The target is an SMP domain-containing protein from Coniochaeta.

Target sequence: MASTKEALHNKAIAGEEISQQVVDELRQEETPEGAQQPPRGSTAAMAQSLHDKQQNLQHVVEEVTSKPESEFTQEDASKVMSAESRAMDGIRPPKGSTSAHVQSVATHNAQAQQQQEDGTAVAA

Starting nanobody sequence, numbered sequentially rather than by an antibody scheme: EVQLVESGGGLVQPGRSLTLSCAASGFIFVIRPMGWYRQAPGKQRELVAAILLKSPDYADSVKGRFTISRDNAKNSIYLQMNSLRPEDTALYYCAAERYETNGLYWGQGTQVTVSS

Predicted complex (target, then binder):
Amino acid sequence: MASTKEALHNKAIAGEEISQQVVDELRQEETPEGAQQPPRGSTAAMAQSLHDKQQNLQHVVEEVTSKPESEFTQEDASKVMSAESRAMDGIRPPKGSTSAHVQSVATHNAQAQQQQEDGTAVAA
Amino acid sequence: EVQLVESGGGLVQPGRSLTLSCAASGFIFVIRPMGWYRQAPGKQRELVAAILLKSPDYADSVKGRFTISRDNAKNSIYLQMNSLRPEDTALYYCAAERYETNGLYWGQGTQVTVSS
């Protein structure tokens, strides 16, 4: 059981899919006869939590990327980073990650917006 | 279980076009930095094109001729190869970044041969 939780953690930090099929298999294996769900803190409960966080990450990224990168905001970057960290079992996403990319773009957009606003104020 | 399955390779004449596809499974696709590499006989494997979200990047030797794209609905990336040259002849591999290990997942490769 401890090694299975470690395997789930390792999958999460690698961004590997923890599918609903894996969750269902663990739930079946861990649910006592006569019970409707596995015990709290079980490996199946951990897998379900990580799966749900991975689905949320997918939704957050799809929502943010429905618009051009020139429209990415610091709020978008914060949402992606939080969602990715949660899907990675709480670790900070590494350099080169999607979160780092969104953050870099959002920072660039904010700097460009500030320069445009400064230039507009001067001209006016 | 991570899988990358390439397809679309073949024999084509110089100046022609070819589209490679890579179907991915086993990881969270929408966030995954991915790319195409190639290896000609006797040479080191080299990056051809990479894509992160909507942002492509290309090796200088293929800029303007190759286009990488991503289709999140199909969990796939593509490489559109135009104006093919004999020098593009290689085994083309789909790759995806492994976050924690600083390595890559690899497909089996698909052969592209550009010859008269």
């Amino acid at each position: 059981m401890a090694s299975t939780k470690e395997a789930l953690h390792n999958k999460a930090i690698a961004g590997e899919e923890i599918s609903q099929q894996v969750v269902d298999e663990l739930r079946q294996e861990e649910t006592p006869e006569g019970a409707q769900q596995p015990p709290r803190g079980s490996t199946a409960a951990m897998a379900q939590s990580l799966h749900d966080k991975q689905q949320n990450l997918q939704h957050v990224v799809e929502e943010v990327t429905s618009k051009p990168e020139s429209e990415f905001t610091q709020e978008d970057a914060s949402k992606v980073m939080s969602a990715e960290s949660r899907a990675m079992d709480g670790i900070r996403p590494p350099k080169g990650s999607t979160s780092a990319h969104v953050q870099s773009v959002a920072t660039h957009n904010a700097q460009a917006q500030q320069q445009q606003e400064d230039g507009t104020a001067v001209a006016a | 279980e991570v899988q990358l399955v390439e397809s679309g390779g073949g024999l084509v004449q110089p100046g022609r076009s070819l589209t490679l596809s890579c179907a991915a499974s086993g990881f969270i696709f929408v966030i995954r930095p991915m790319g195409w590499y190639r290896q000609a006989p006797g040479k080191q494997r080299e990056l051809v094109a990479a894509i992160l979200l909507k942002s492509p990047d290309y090796a200088d030797s293929v800029k303007g001729r190759f286009t990488i794209s991503r289709d999140n609905a199909k969990n796939s990336i593509y490489l559109q190869m135009n104006s093919l040259r004999p020098e593009d002849t290689a085994l083309y591999y789909c790759a995806a970044e492994r976050y924690e290990t600083n390595g890559l997942y690899w497909g089996q490769g698909t052969q592209v041969t550009v010859s008269s």

All structures and binding outcomes described here were predicted by computation, not measured.

## Variant 1: L52F

L52F, in the binder's CDR2, left computed binding about where it was. Leu52 had rested against the target's Thr98 and His101, whereas Phe52 kept only His101. The larger aromatic side chain appeared to fit without offering an advantage, and the starting design remained the running best.

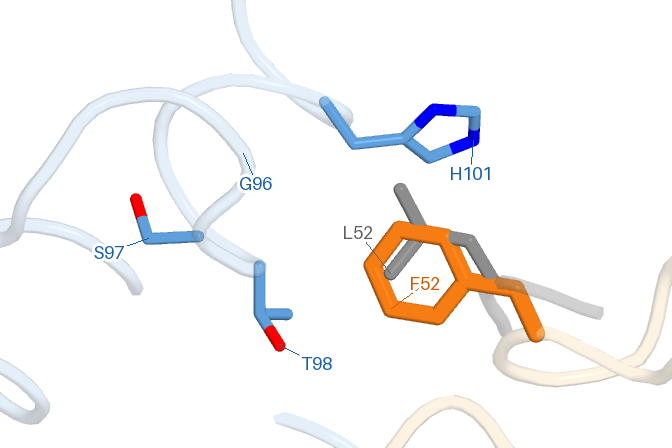
L52F beside target Gly96, Ser97, Thr98 and His101, with the old side chain in gray, the new one in orange and target residues in blue. Dashes in these pictures mark polar contacts in a single prediction; the text goes by what most predictions agree on, which may be fewer bonds.

## Variant 2: F27P

The CDR1 mutation F27P caused a large predicted loss. Phe27 had only grazed the target loop from Gly15 to Glu17, yet the proline variant could not be placed reliably on the target. Proline restricts the backbone and removes the aromatic ring, so it may have disturbed a CDR1 shape that neighboring residues needed for their own contacts.

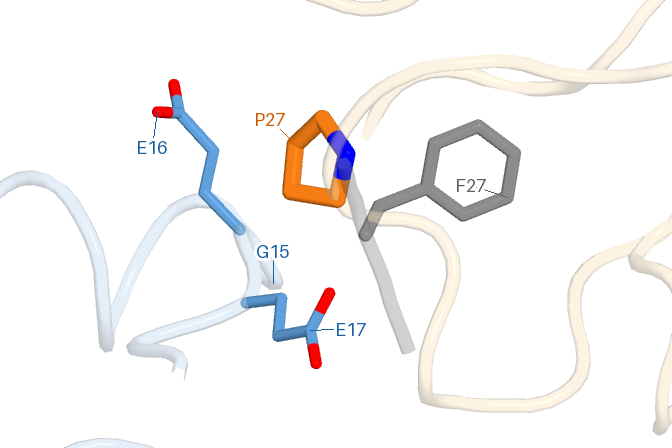
F27P with target Gly15, Glu16 and Glu17.

## Variant 3: G26M and I28H

With G26M and I28H together in CDR1, computed binding went down sharply. The binder's Gly26 and Ile28 had formed backbone-to-backbone hydrogen bonds with target Glu17 and Gly15, respectively, and Ile28 had also lain against target Gly15, Gln54 and Leu57. The variant had no dependable binding arrangement. Losing either glycine's flexibility or isoleucine's nonpolar fit could have been responsible.

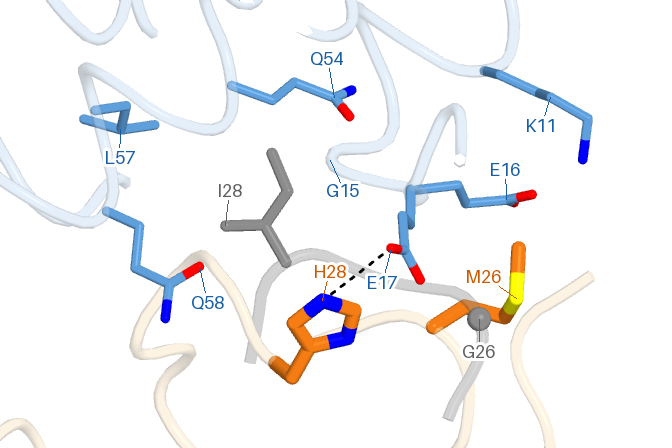
G26M and I28H with target residues including Gly15, Glu17, Gln54 and Leu57.

## Variant 4: V30N

V30N, also in CDR1, was computed to be neutral and was not kept. Like valine, Asn30 sat against Gln58 and Val61 on a target helix. It added a hydrogen bond to the Gln58 backbone, and binder Ile28 now reached Gln58 too. The new bond may only have repaid the cost of taking a polar amide out of water.

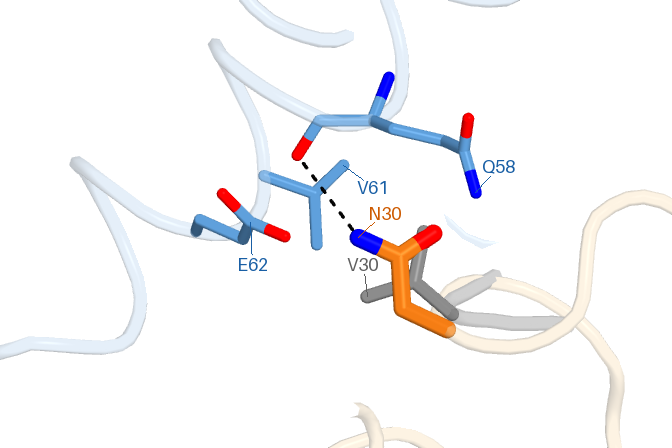
V30N beside target Gln58, Val61 and Glu62.

## Variant 5: R32I

R32I, in CDR1, gave a predicted gain and became the running best. Arg32 had hydrogen-bonded to the backbone of target Ala14 and Gly15, while Ile32 simply leaned on Gly15. Elsewhere, binder Lys54 met target Glu69 and binder Tyr99 met target Ser97, although binder Ile28 lost target Leu57. A compact nonpolar side chain may have suited these small target residues better than a flexible, charged one that is costly to bury.

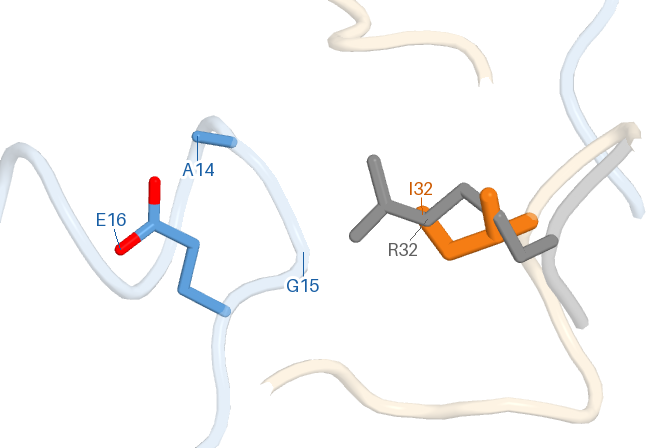
R32I beside target Ala14, Gly15 and Glu16.

## Variant 6: G26P and F27Y

The CDR1 pair G26P and F27Y was computed to be strongly unfavorable. Pro26 lacked the backbone hydrogen bond that glycine had made with target Glu17, and Tyr27, like phenylalanine, only skimmed the target loop. Binder Lys54 also lost its contact with target Glu69. Proline's rigidity and missing amide hydrogen offer a plausible explanation, but the tyrosine could also have contributed.

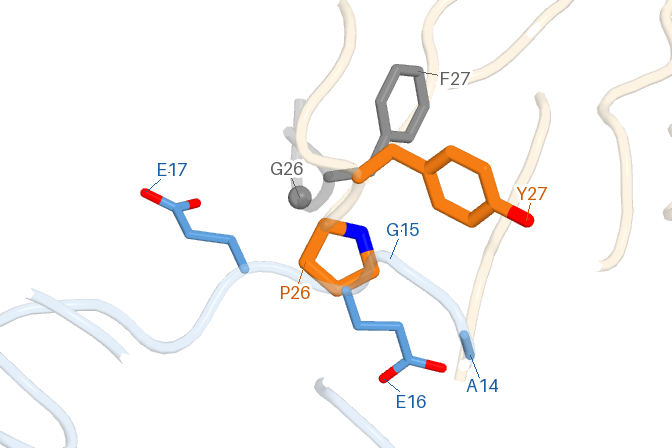
G26P and F27Y with target Ala14, Gly15, Glu16 and Glu17.

## Variant 7: G103D

Computed binding went up with G103D in CDR3, which joined R32I in the running best. Neither Gly103 nor Asp103 touched the target consistently. Instead, binder Ile28 and Ile31 gained contacts with target Met88, and binder Arg98 with target Ala14, while binder Lys54 lost target Glu69. The effect was presumably indirect, perhaps because replacing glycine narrowed the range of shapes CDR3 could adopt.

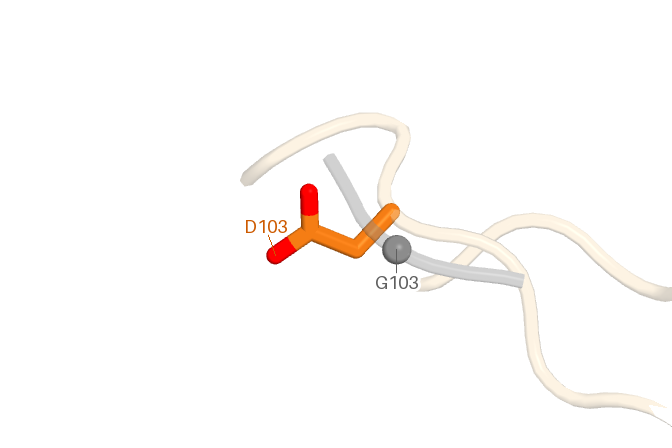
G103D, with no target residue near enough to be drawn.

## Variant 8: G26I and I28S

Combining G26I and I28S in CDR1 produced a large predicted loss. In the running best, these positions supplied backbone hydrogen bonds to target Glu17 and Gly15, with Ile28 also touching target Gln54, Leu57 and Met88. No trustworthy complex emerged for the variant. A branched residue at 26 may have strained the loop, and serine at 28 offered little nonpolar surface, but their effects could not be separated.

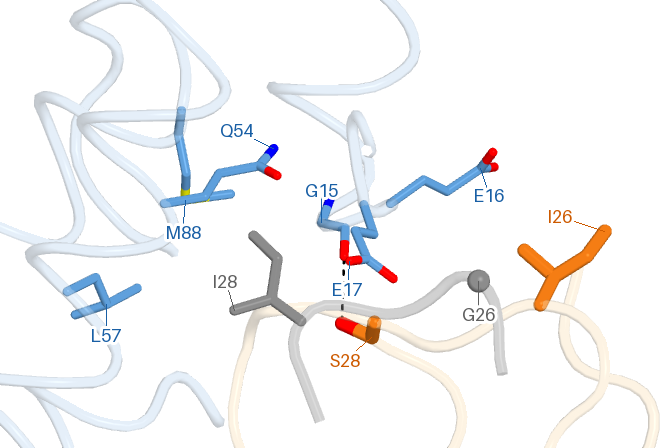
G26I and I28S with target residues including Gly15, Glu17, Leu57 and Met88.

## Variant 9: F27K

F27K sent computed binding far below that of the running best. Lys27 took over the backbone hydrogen bond to target Glu17 from binder Gly26. Binder Ile28 lost its bond to target Gly15, and the framework residue Val2 lost target Glu16. New contacts from binder Lys54 to target Glu69 and from binder Tyr99 to target Gly15 did not compensate. Without phenylalanine, CDR1 appeared to have slipped along the target loop.

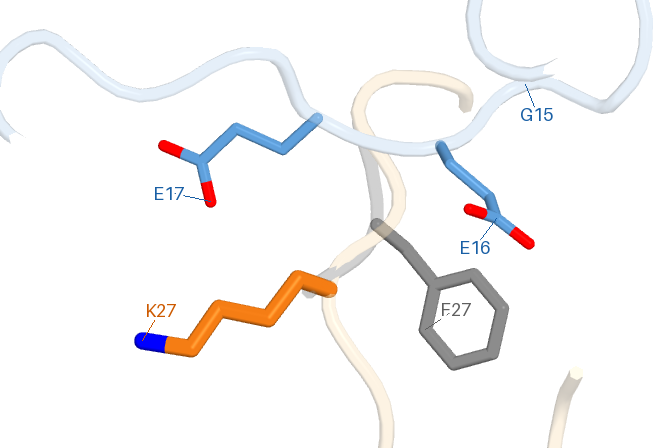
F27K beside target Gly15, Glu16 and Glu17.

## Variant 10: S55A

S55A, in CDR2, made no appreciable difference to predicted binding and was not carried forward. Ser55 had hydrogen-bonded to target Glu69 and His101, which alanine, lacking the hydroxyl, merely brushed. Those bonds apparently contributed little, as often happens when water can satisfy the same groups.

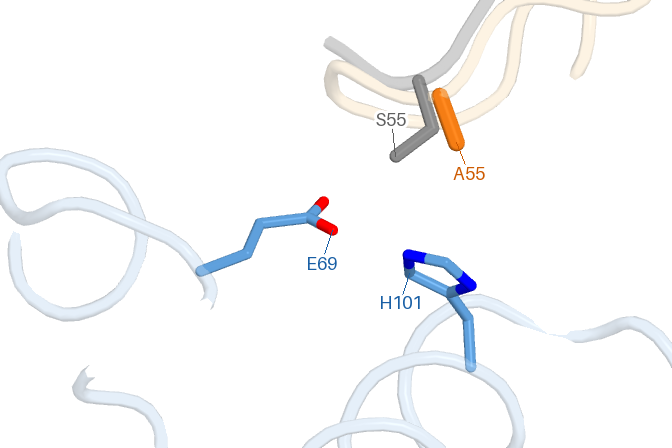
S55A with target Glu69 and His101.

## Variant 11: F27R

A large predicted loss followed F27R. Where phenylalanine had made only glancing contact, Arg27 lay against target Glu17 and formed both a salt bridge and a backbone hydrogen bond with it. Binder Phe29 bonded to the backbone of target Gly15 and touched Gln54, while binder Gly26 and Ile28 lost their backbone bonds.

The pairing had thus shifted by one residue. Together with F27P and F27K, this suggested that Phe27 held CDR1 in a favorable alignment, which a new salt bridge could not replace.

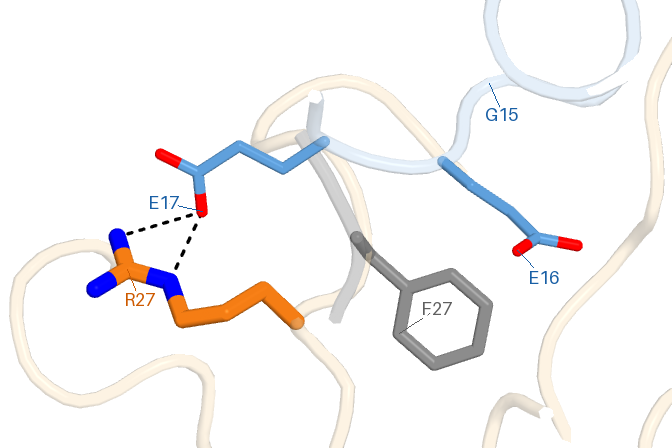
F27R beside target Gly15, Glu16 and Glu17.

## Variant 12: L52F

L52F, now made alongside R32I and G103D, again left computed binding essentially unchanged. Here Leu52 touched only target His101, and Phe52 extended that contact to Ser97 and Thr98. However, binder Ile28 and Ile31 lost target Met88, and binder Tyr99 lost target Ile13. The local gains and distant losses may have canceled, and the running best stood.

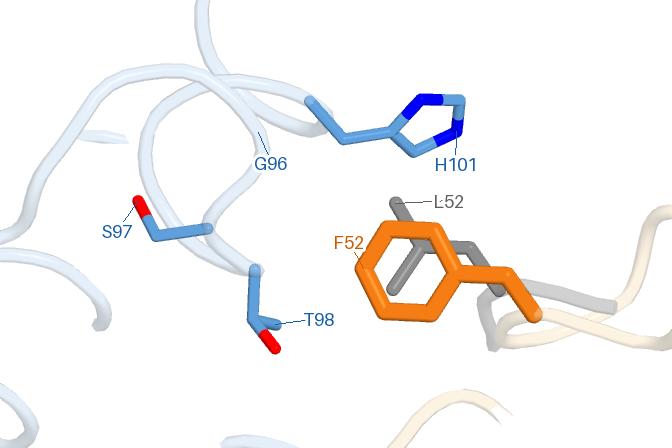
L52F with target Gly96, Ser97, Thr98 and His101.

## Variant 13: I31M and Y99V

I31M in CDR1 and Y99V in CDR3 were jointly computed to be neutral, and neither was kept. Met31 retained target Leu57 and Met88 but exchanged Thr98 for Gly15. Val99 retained target Ala14, Met88 and Pro94, giving up tyrosine's wider reach and its hydrogen bonds to Ala14 and Glu84. Adjustments elsewhere, including a hydrogen bond between binder Val30 and target Thr98, may have compensated. One mutation could also have masked the other.

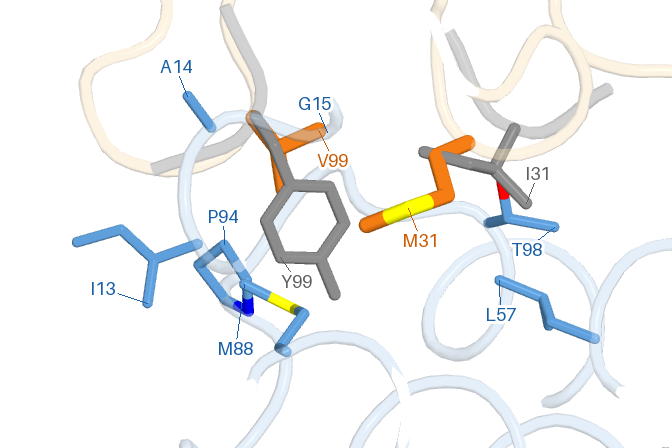
I31M and Y99V with target residues including Ala14, Leu57, Met88, Pro94 and Thr98.

## Variant 14: L52F and E100D

Pairing L52F with the CDR3 mutation E100D was computed to be favorable, and both entered the running best. Phe52 touched target Ser97 as well as His101. Asp100 lost glutamate's backbone hydrogen bond to target Ile13 but nestled against both Ile13 and Ala14. Binder Ile28 and Ile31 lost target Met88, and binder Leu53 lost target Thr65.

Because L52F alone had been neutral in the same background, the gain probably came from the shorter acidic side chain or from the combination. The contacts did not clearly explain it.

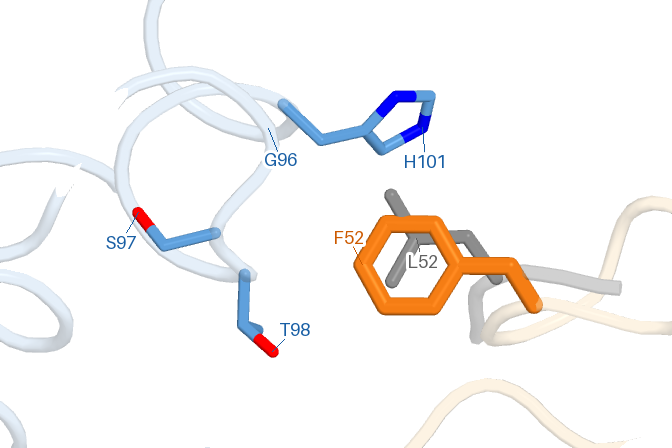
The L52F mutation of this pair, beside target Gly96, Ser97, Thr98 and His101.

## Variant 15: K54T

Predicted binding held steady with K54T in CDR2, and the running best kept its lysine. Lys54 had rested on target Thr65 and hydrogen-bonded to the backbone of Thr65 and Lys67, whereas Thr54 scarcely reached target Thr65 and Glu69. The cost of immobilizing a long, flexible lysine may have offset much of the value of its bonds.

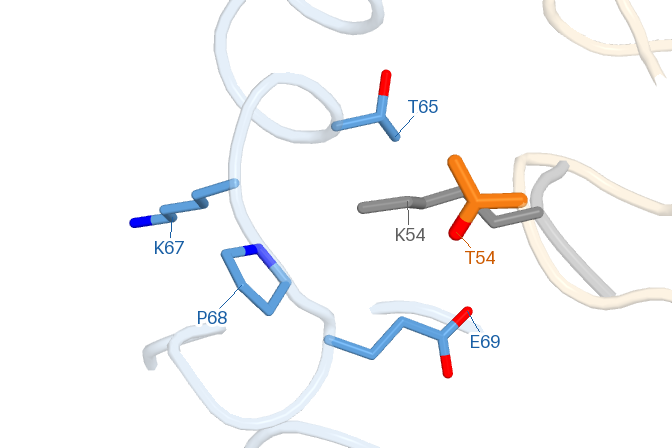
K54T with target Thr65, Lys67, Pro68 and Glu69.

## Variant 16: D100L

With D100L in CDR3, computed binding went down. Asp100 had contacted target Ile13 and Ala14, but Leu100 lay against target Pro94 and Ser97. Binder Arg98 traded its contact with target Ala14 for a salt bridge to Glu16, while binder Val2 lost target Glu16 and binder Tyr99 lost target Pro94. The hydrophobic leucine may have drawn CDR3 toward a different patch, displacing the neighboring tyrosine.

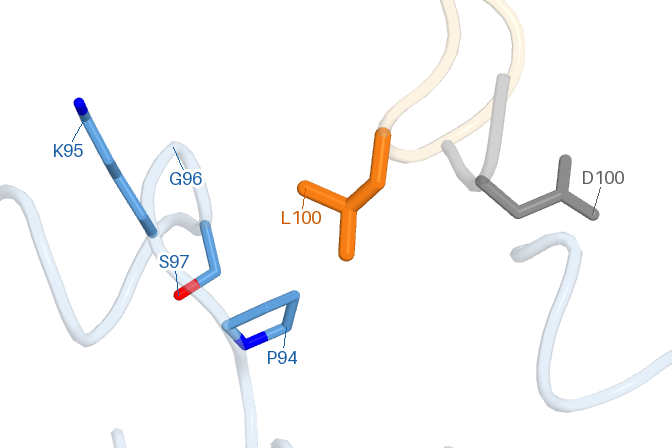
D100L, with the old binder overlaid on the new pose, beside target Pro94, Lys95, Gly96 and Ser97.

## Variant 17: R98Y

R98Y, in CDR3, was computed to be strongly unfavorable and was not kept. Both Arg98 and Tyr98 sat against target Ala14, so the contacts did not account for the loss. Arginine's charge may have helped near the acidic target loop or supported the shape of CDR3, but both ideas are conjecture.

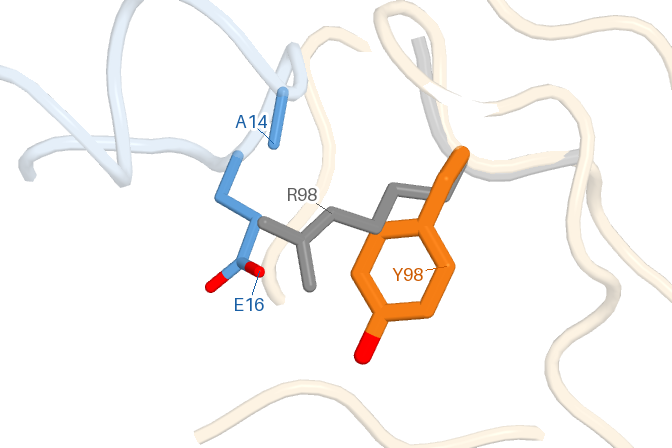
R98Y with target Ala14 and Glu16.

## The overall best and what the target favors

Variant 14 was the overall best. It carried R32I, L52F, E100D and G103D, had a confidently modelled interface, and showed a large predicted gain over the start.

Final nanobody sequence: EVQLVESGGGLVQPGRSLTLSCAASGFIFVIIPMGWYRQAPGKQRELVAAIFLKSPDYADSVKGRFTISRDNAKNSIYLQMNSLRPEDTALYYCAAERYDTNDLYWGQGTQVTVSS

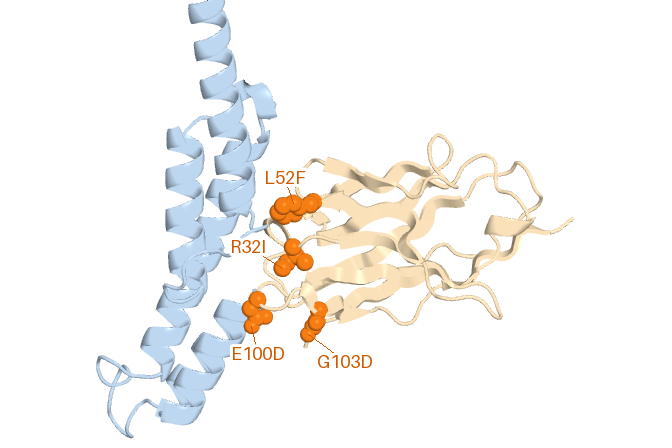
The whole final complex, with the target in pale blue, the binder in pale orange and side chains that differ from the start as orange spheres.

Above all, the predictions favor a binder whose CDR1 backbone pairs with the target loop, Gly26 with target Glu17 and Ile28 with target Gly15. They favor keeping glycine at 26, phenylalanine at 27 and isoleucine at 28, although 26 and 28 were changed only in double mutants. Nonpolar Ile28 and Ile31 cover the target surface around Leu57, and isoleucine is preferred to arginine at binder position 32.

In CDR3, the predictions favor arginine at 98, a short acidic residue at 100 near target Ile13 and Ala14, and aspartate over glycine at 103, despite its lack of steady contact. Binder Tyr99 spans target Ala14, Glu84, Met88 and Pro94, though valine was tolerated alongside I31M. CDR2 appears more permissive: leucine or phenylalanine at 52 can join Leu53 against target His101, and the hydrogen bonds from binder positions 54 and 55 were individually dispensable. Position 30 in CDR1 likewise accepted valine or asparagine.

The predictions argue against proline or a positive charge at binder position 27, replacing 26 and 28 together, leucine at 100 and tyrosine at 98. For this target, preserving the alignment of the binder's loops appears to matter more to computed binding than adding a hydrogen bond or salt bridge.